Scientist: The target is a DUF1311 domain-containing protein from Rhizobium.

Target sequence: MTACILFAIGVQSQAADFMDSKCRDFRKSFSIDKRTIERPEPPFCATMFGQFDELSFNRCRSEMEDYRNKVAKFTDCLFDENERATEEFNTAVQNFNRRVGR

Starting minibinder: MKLSKESRKENRKEEREDILFLKANGASKKSLEQQYENAEQIAKQYFEDDEEEIAELLEELAELIEA

Predicted complex (target, then binder):
């Protein structure tokens, strides 16, 4: 029982660190700073337009839907990053305590 | 130019989705009211021939905002 619990804790921590699917879309493909996350930007059509015709209206509604979905995904990513930061802190505390006590 | 019936239906669906998204993410009352005003402006500009349809949309959005 005890040995199995220790193994499970270690395995869970490592597996979680290697799976970043919710934040992948918000990191630059070419970046040495893996901790940078980019907030989605509004579509261009929402920033500059006067009157629409039907084709441009429908295109912009579609882009706004995509933007809404991206923002929803971004908030999911931020929740995961909060959990990741907490787990990193706990691990650091454990390592610090281990070094102090031994 | 006026939107087709299909485009108006899609717009009504997306306007409701926008309000629900804003509420779920803690948008202020002022932000929700601004979204309502934007939806009203669009409907008046592009649904002009159908005052009943405009009134139905705006009533639906107002109910969502107050819920």
């Amino acid at each position: 029982m005890t040995a199995c619990i220790l193994f499970a804790i270690g395995v869970q921590s490592q597996a979680a660190d290697f799976m970043d699917s919710k934040c992948r879309d918000f990191r630059k493909s070419f970046s040495i700073d893996k901790r940078t996350i980019e907030r989605p930007e509004p579509p261009f059509c929402a920033t500059m337009f006067g009157q629409f015709d039907e084709l441009s209206f429908n295109r912009c509604r579609s882009e706004m839907e995509d933007y809404r979905n991206k923002v929803a995904k971004f908030t999911d990513c931020l929740f995961d990053e909060n959990e990741r930061a907490t787990e990193e802190f706990n691990t650091a505390v454990q390592n610090f305590n281990r070094r102090v006590g031994r | 130019m006026k939107l087709s019936k299909e485009s108006r239906k899609e717009n009504r669906k997306e306007e409701r989705e926008d309000i629900l998204f804003l509420k779920a993410n803690g948008a202020s009352k002022k932000s929700l009211e601004q979204q309502y005003e934007n939806a009203e402006q669009i409907a008046k500009q592009y649904f002009e021939d159908d005052e009943e349809e405009i009134a139905e949309l705006l009533e639906e959005l107002a109910e969502l905002i107050e819920a």

Every structure and effect here is predicted, and none rests on a binding measurement.

What does E14L/E15A/D18L/Q45L do to the binder?

Colleague: The predicted effect is negative. These swaps make the first two helices greasier, but neither design docks reliably, so contacts cannot explain the drop.

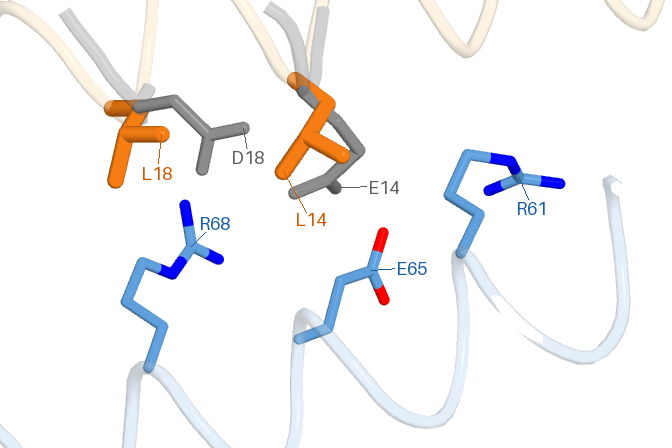
E14L and D18L with target R61, E65 and R68; old side chains are gray, new ones orange and target residues blue. The close-ups each come from a single predicted structure, whose polar contacts are dashed; a bond that most other predictions lack is treated as absent in the text.

Scientist: And L3→Q/S4→R, written L3Q/S4R, in the opening loop?

Colleague: Negative too, by prediction. The loop becomes more polar and the placement stays uncertain, so the start remains the baseline.

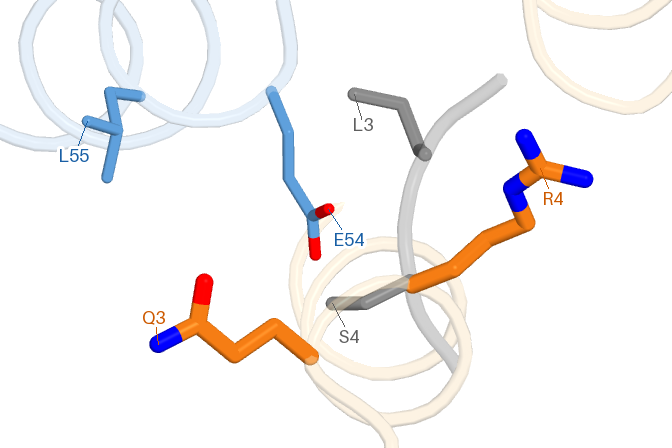
L3→Q/S4→R with target E54 and L55.

Scientist: What about E14→F/I42→V?

Colleague: The predicted effect is positive, making this the baseline. The binder now has a defined position. F14, on helix 1, lies against target R61, M64, E65 and R68, while V42, on helix 2, meets target F57. The ring plausibly suits the methionine and the hydrocarbon stems of those charged residues, though either swap could contribute.

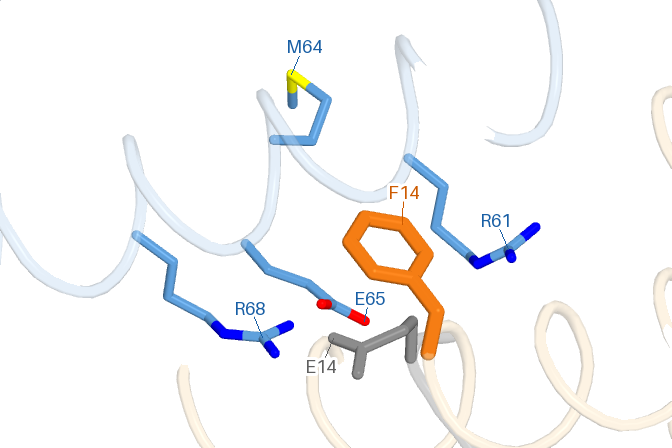
E14→F with target R61, M64, E65 and R68.

Scientist: How does E10→D/N11→K/F21→L/Q45→M fare?

Colleague: It has a strongly negative predicted effect, and the docking becomes uncertain. In the baseline, E10 touches target R61, N11 meets F57, F21 covers R68, V71 and A72, and Q45 reaches Q51. Any of these could matter.

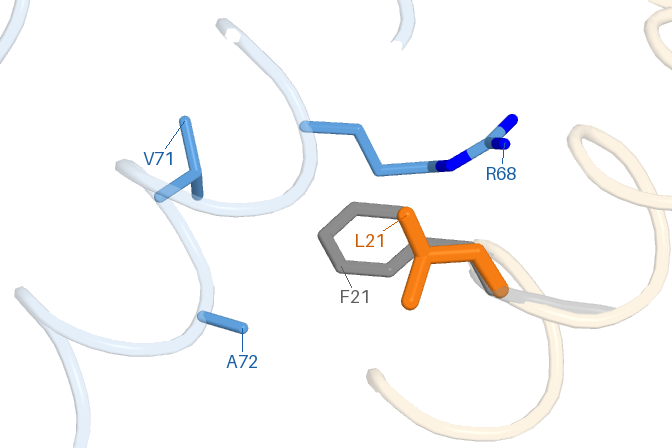
F21→L with target R68, V71 and A72.

Scientist: Take R8→K/F14→L.

Colleague: That comes out negative in the prediction. Binder position 8 has no lasting contact either way. L14 keeps target R61 and E65 but loses M64 and R68, suggesting that leucine covers too little surface. Binder S7 also stops nestling against target E54.

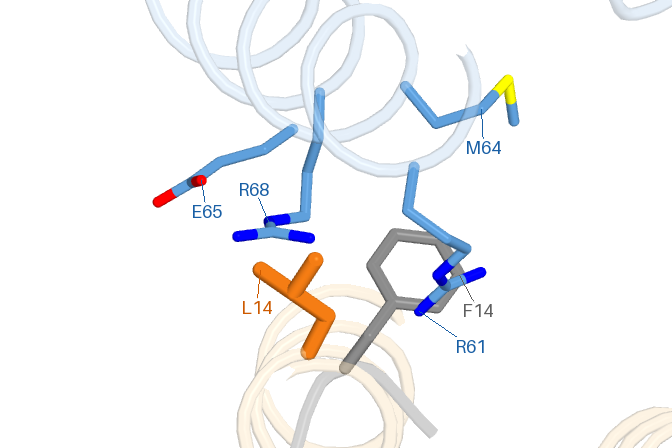
F14→L with target R61, M64, E65 and R68.

Scientist: What happens with S7→H/F14→R/E17→Y/Y46→M?

Colleague: The predicted effect is very negative, with no dependable placement. Besides the F14 ring, this removes S7's hydrogen bonds to target E54 and N58, E17's salt bridge to R68, and Y46's hydrogen bond to the F52 backbone. R14 may also be repelled by the target's arginines.

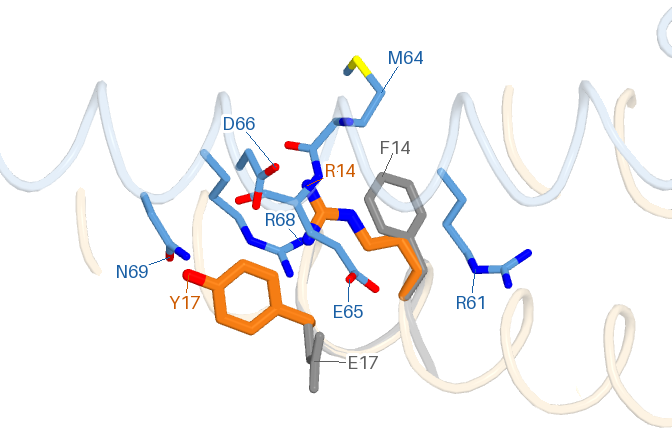
F14→R/E17→Y with target R61, M64, E65 and R68.

Scientist: And N11→W/E17→D/Y46→V/F47→M?

Colleague: A large positive effect is predicted, and this becomes the baseline. W11 meets target F57, as asparagine did, but offers a broad aromatic face. The shorter D17 keeps the R68 salt bridge without crowding the target's negative E65. V46 gives up tyrosine's hold on target F52 and only grazes F57, while binder M1 moves from E54 onto both rings. Position 47 stays off the interface. Better nonpolar cover and less repulsion may both help, but no swap is isolated.

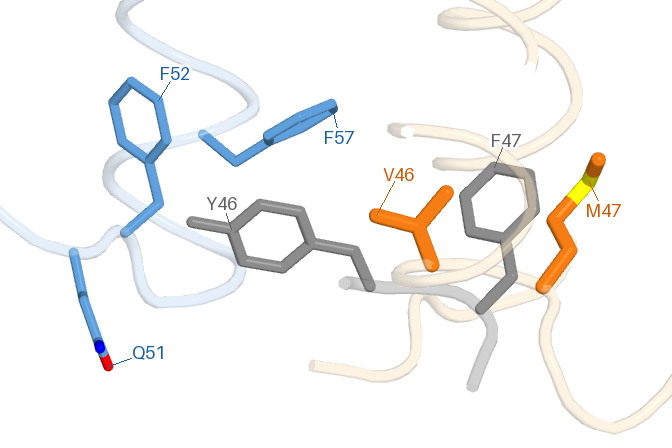
Y46→V/F47→M with target Q51, F52 and F57.

Scientist: What comes of K2→Y/E10→H?

Colleague: Its predicted effect is negative. Binder position 2 only brushes target E54 in both designs. H10 still rests against target R61 but loses glutamate's salt bridge, a likely cost.

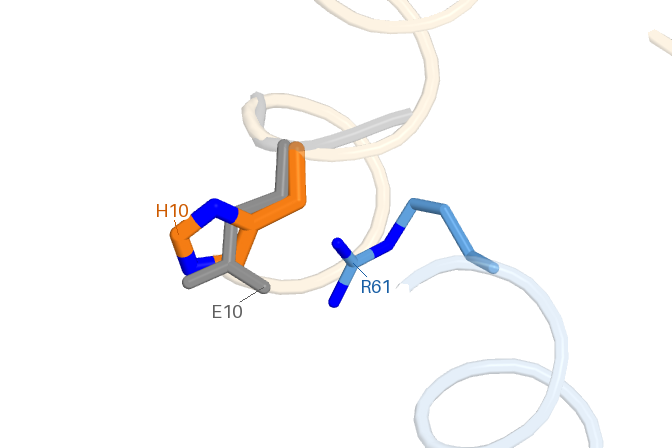
E10→H with target R61.

Scientist: Suppose we take F14→V/F21→L/N25→D/V42→L.

Colleague: The prediction is sharply negative, and the binder no longer settles. Both helix 1 rings give way to smaller side chains, probably eroding the nonpolar contact. V42's contact with target F57 and N25's light touch on T75 are also in play.

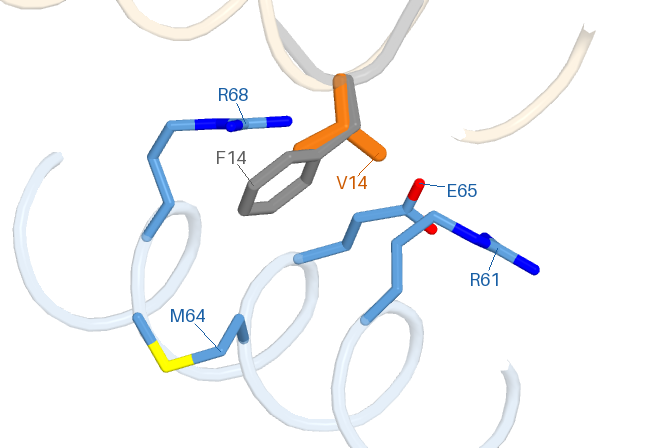
F14→V with target R61, M64, E65 and R68.

Scientist: How about L3→F/F14→M/D17→N/F21→I?

Colleague: Again the predicted effect is heavily negative, with uncertain docking. The same rings go, along with the charge that pairs D17 with target R68 and the leucine that lies against E54 and F57. The blame cannot be divided.

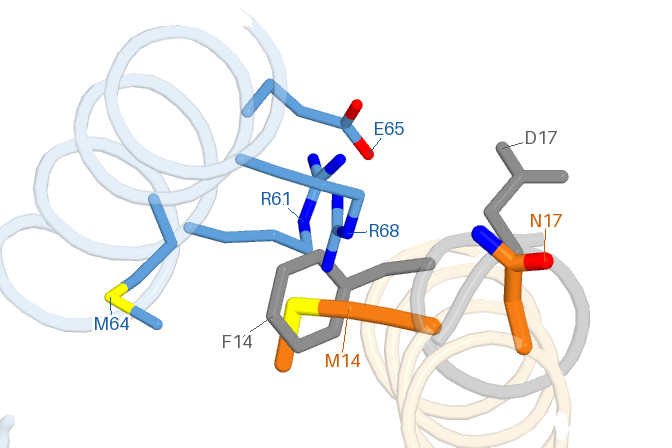
F14→M/D17→N with target R61, M64, E65 and R68.

Scientist: And F14→Q/D17→E/Q35→L/V46→Y?

Colleague: Strongly negative, as predicted effects go. Q14 hydrogen-bonds to target R61 but abandons M64, E65 and R68, so polar bonds seem a poor substitute for the ring. E17 keeps its salt bridge but approaches the like-charged E65 again. Y46 only skims target F52, M1 loses F57, and position 35 has no lasting contact.

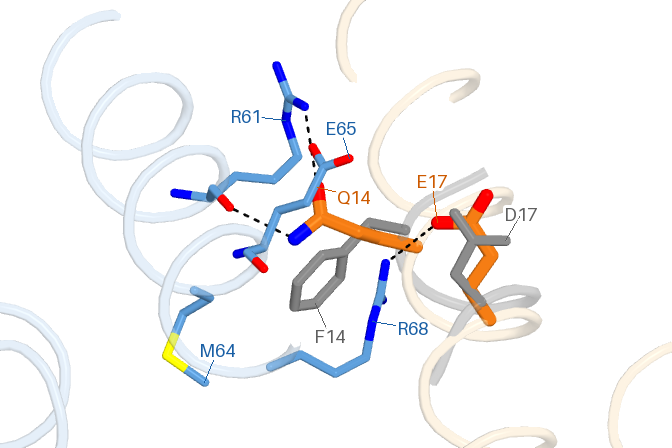
F14→Q/D17→E with target R61, M64, E65 and R68.

Scientist: What does L3→H/S4→G/D18→E/F21→Y give?

Colleague: A large negative predicted effect. H3 keeps leucine's partners, and E18 preserves the salt bridge to target R68. But G4 holds target E54 only through its backbone, lacking serine's hydroxyl, and M1 loses F52, D53 and F57. Y21 keeps R68 while leaving V71 and A72, perhaps because its hydroxyl suits that nonpolar patch poorly.

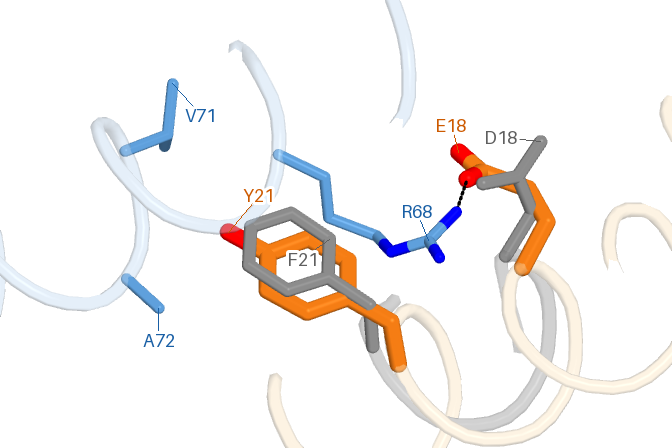
F21→Y/D18→E with target R68, V71 and A72.

Scientist: Where does K2→Y/F14→M land?

Colleague: The predicted effect is far into the negative. Y2 remains marginal at target E54, while M14 retains only R61. A flexible chain apparently cannot replace the flat ring's coverage.

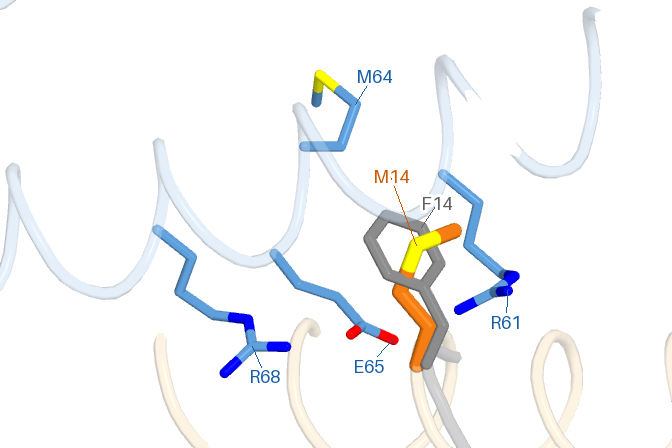
F14→M with target R61, M64, E65 and R68.

Scientist: And L3→Y/E10→I/F14→Y/D18→M?

Colleague: That is very negative in the prediction, and no reliable arrangement emerges. The acids that pair with target R61 and R68 both disappear, so this says little about tyrosine alone at binder position 14.

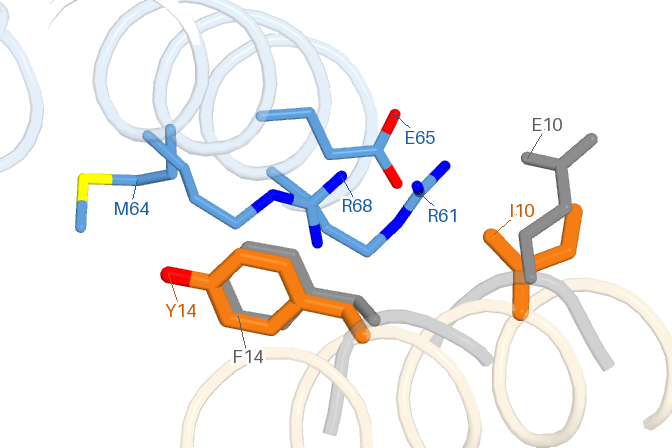
F14→Y/E10→I with target R61, M64, E65 and R68.

Scientist: What follows from S7→L/F14→E?

Colleague: A steeply negative predicted effect, with the docking in doubt. Leucine cannot make serine's hydrogen bonds to target E54 and N58, and glutamate puts a charge where the ring lay against M64 and E65.

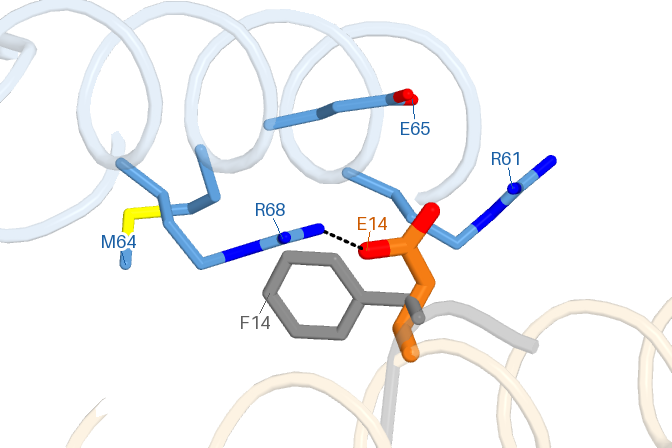
F14→E with target R61, M64, E65 and R68.

Scientist: Consider M1→G/F14→L.

Colleague: Here the predicted effect is strongly negative. G1 releases target F52, D53 and F57, and L14 touches only R61. Binder S7 loses its bond to target N58, and D17 its bridge to R68, suggesting that the loosening spreads along the helix.

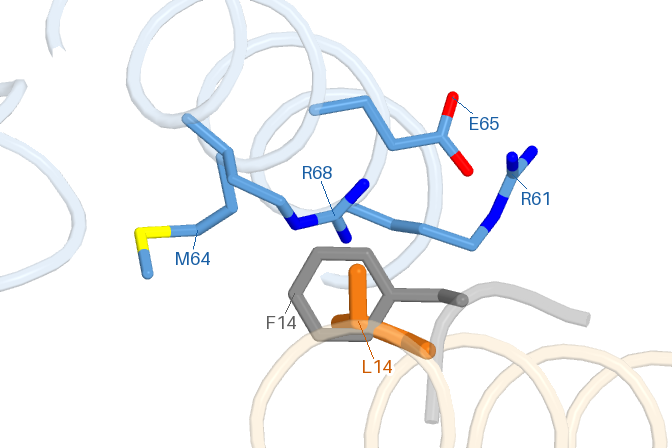
F14→L with target R61, M64, E65 and R68.

Scientist: What about D17→M/F21→D?

Colleague: The prediction shows a large negative effect. M17 loses its salt bridge and hardly reaches target R68. D21 forms its own bridge to R68 but leaves V71 and A72. Relocating the charge apparently fails to repay the lost nonpolar contact.

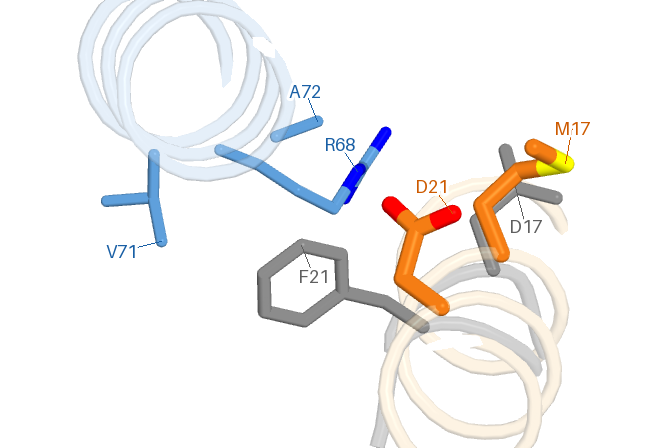
F21→D/D17→M with target R68, V71 and A72.

Scientist: And D18→N/Y36→R/E48→P/E53→A?

Colleague: The predicted effect is positive, so this becomes the baseline. N18 trades a salt bridge to target R68 for a hydrogen bond, while D17 still supplies the charge. The other swapped binder positions have no lasting target contact. V46 now rests against target F57, but F14 loses R68 and E10 nears the like-charged E65. These mixed contacts do not clearly explain the gain.

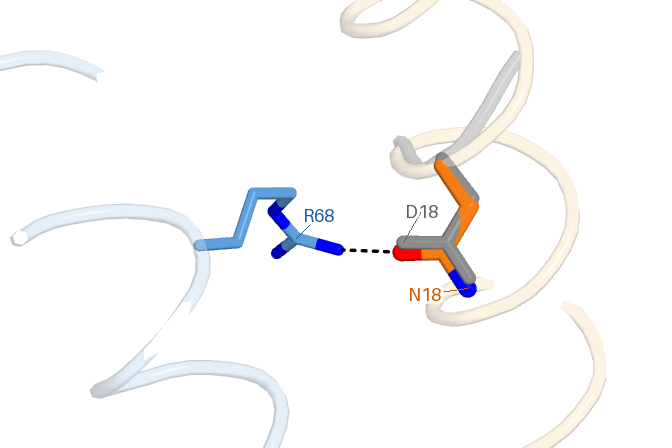
D18→N with target R68.

Scientist: Which design is best overall?

Colleague: That one, predicted to be far better than the start, with a confidently modelled interface. It carries E14→F/I42→V, N11→W/E17→D/Y46→V/F47→M and D18→N/Y36→R/E48→P/E53→A.

Final sequence: MKLSKESRKEWRKFERDNILFLKANGASKKSLEQQRENAEQVAKQVMPDDEEAIAELLEELAELIEA

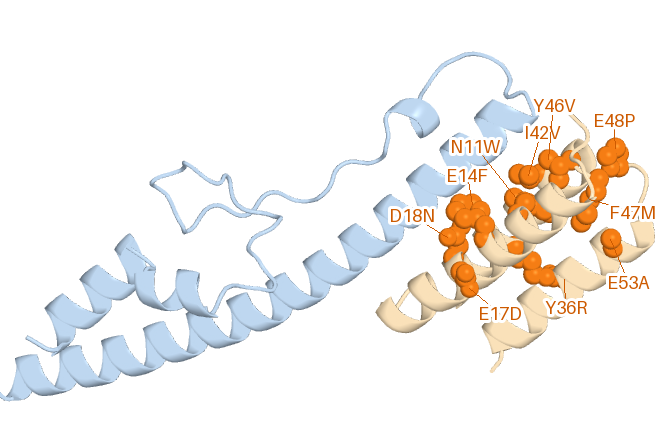
The final complex, with the target pale blue, the binder pale orange and side chains differing from the start as orange spheres.

Scientist: So what does this target want from a binder?

Colleague: The predictions favor phenylalanine at binder position 14, across target R61, M64 and E65, and at 21, across R68, V71 and A72. They favor nonpolar M1, L3, W11 and V46 around target F57, with small hydrogen-bonding serines at 4 and 7 facing E54. Target R61 is met by binder E10, and R68 by a short acid at 17, with neutral N18 beside it.

They disfavor smaller or more polar replacements for either phenylalanine, stripping the side chain from M1, and lengthening the acid at 17 toward target E65. Since every variant combines swaps, these preferences remain inferences.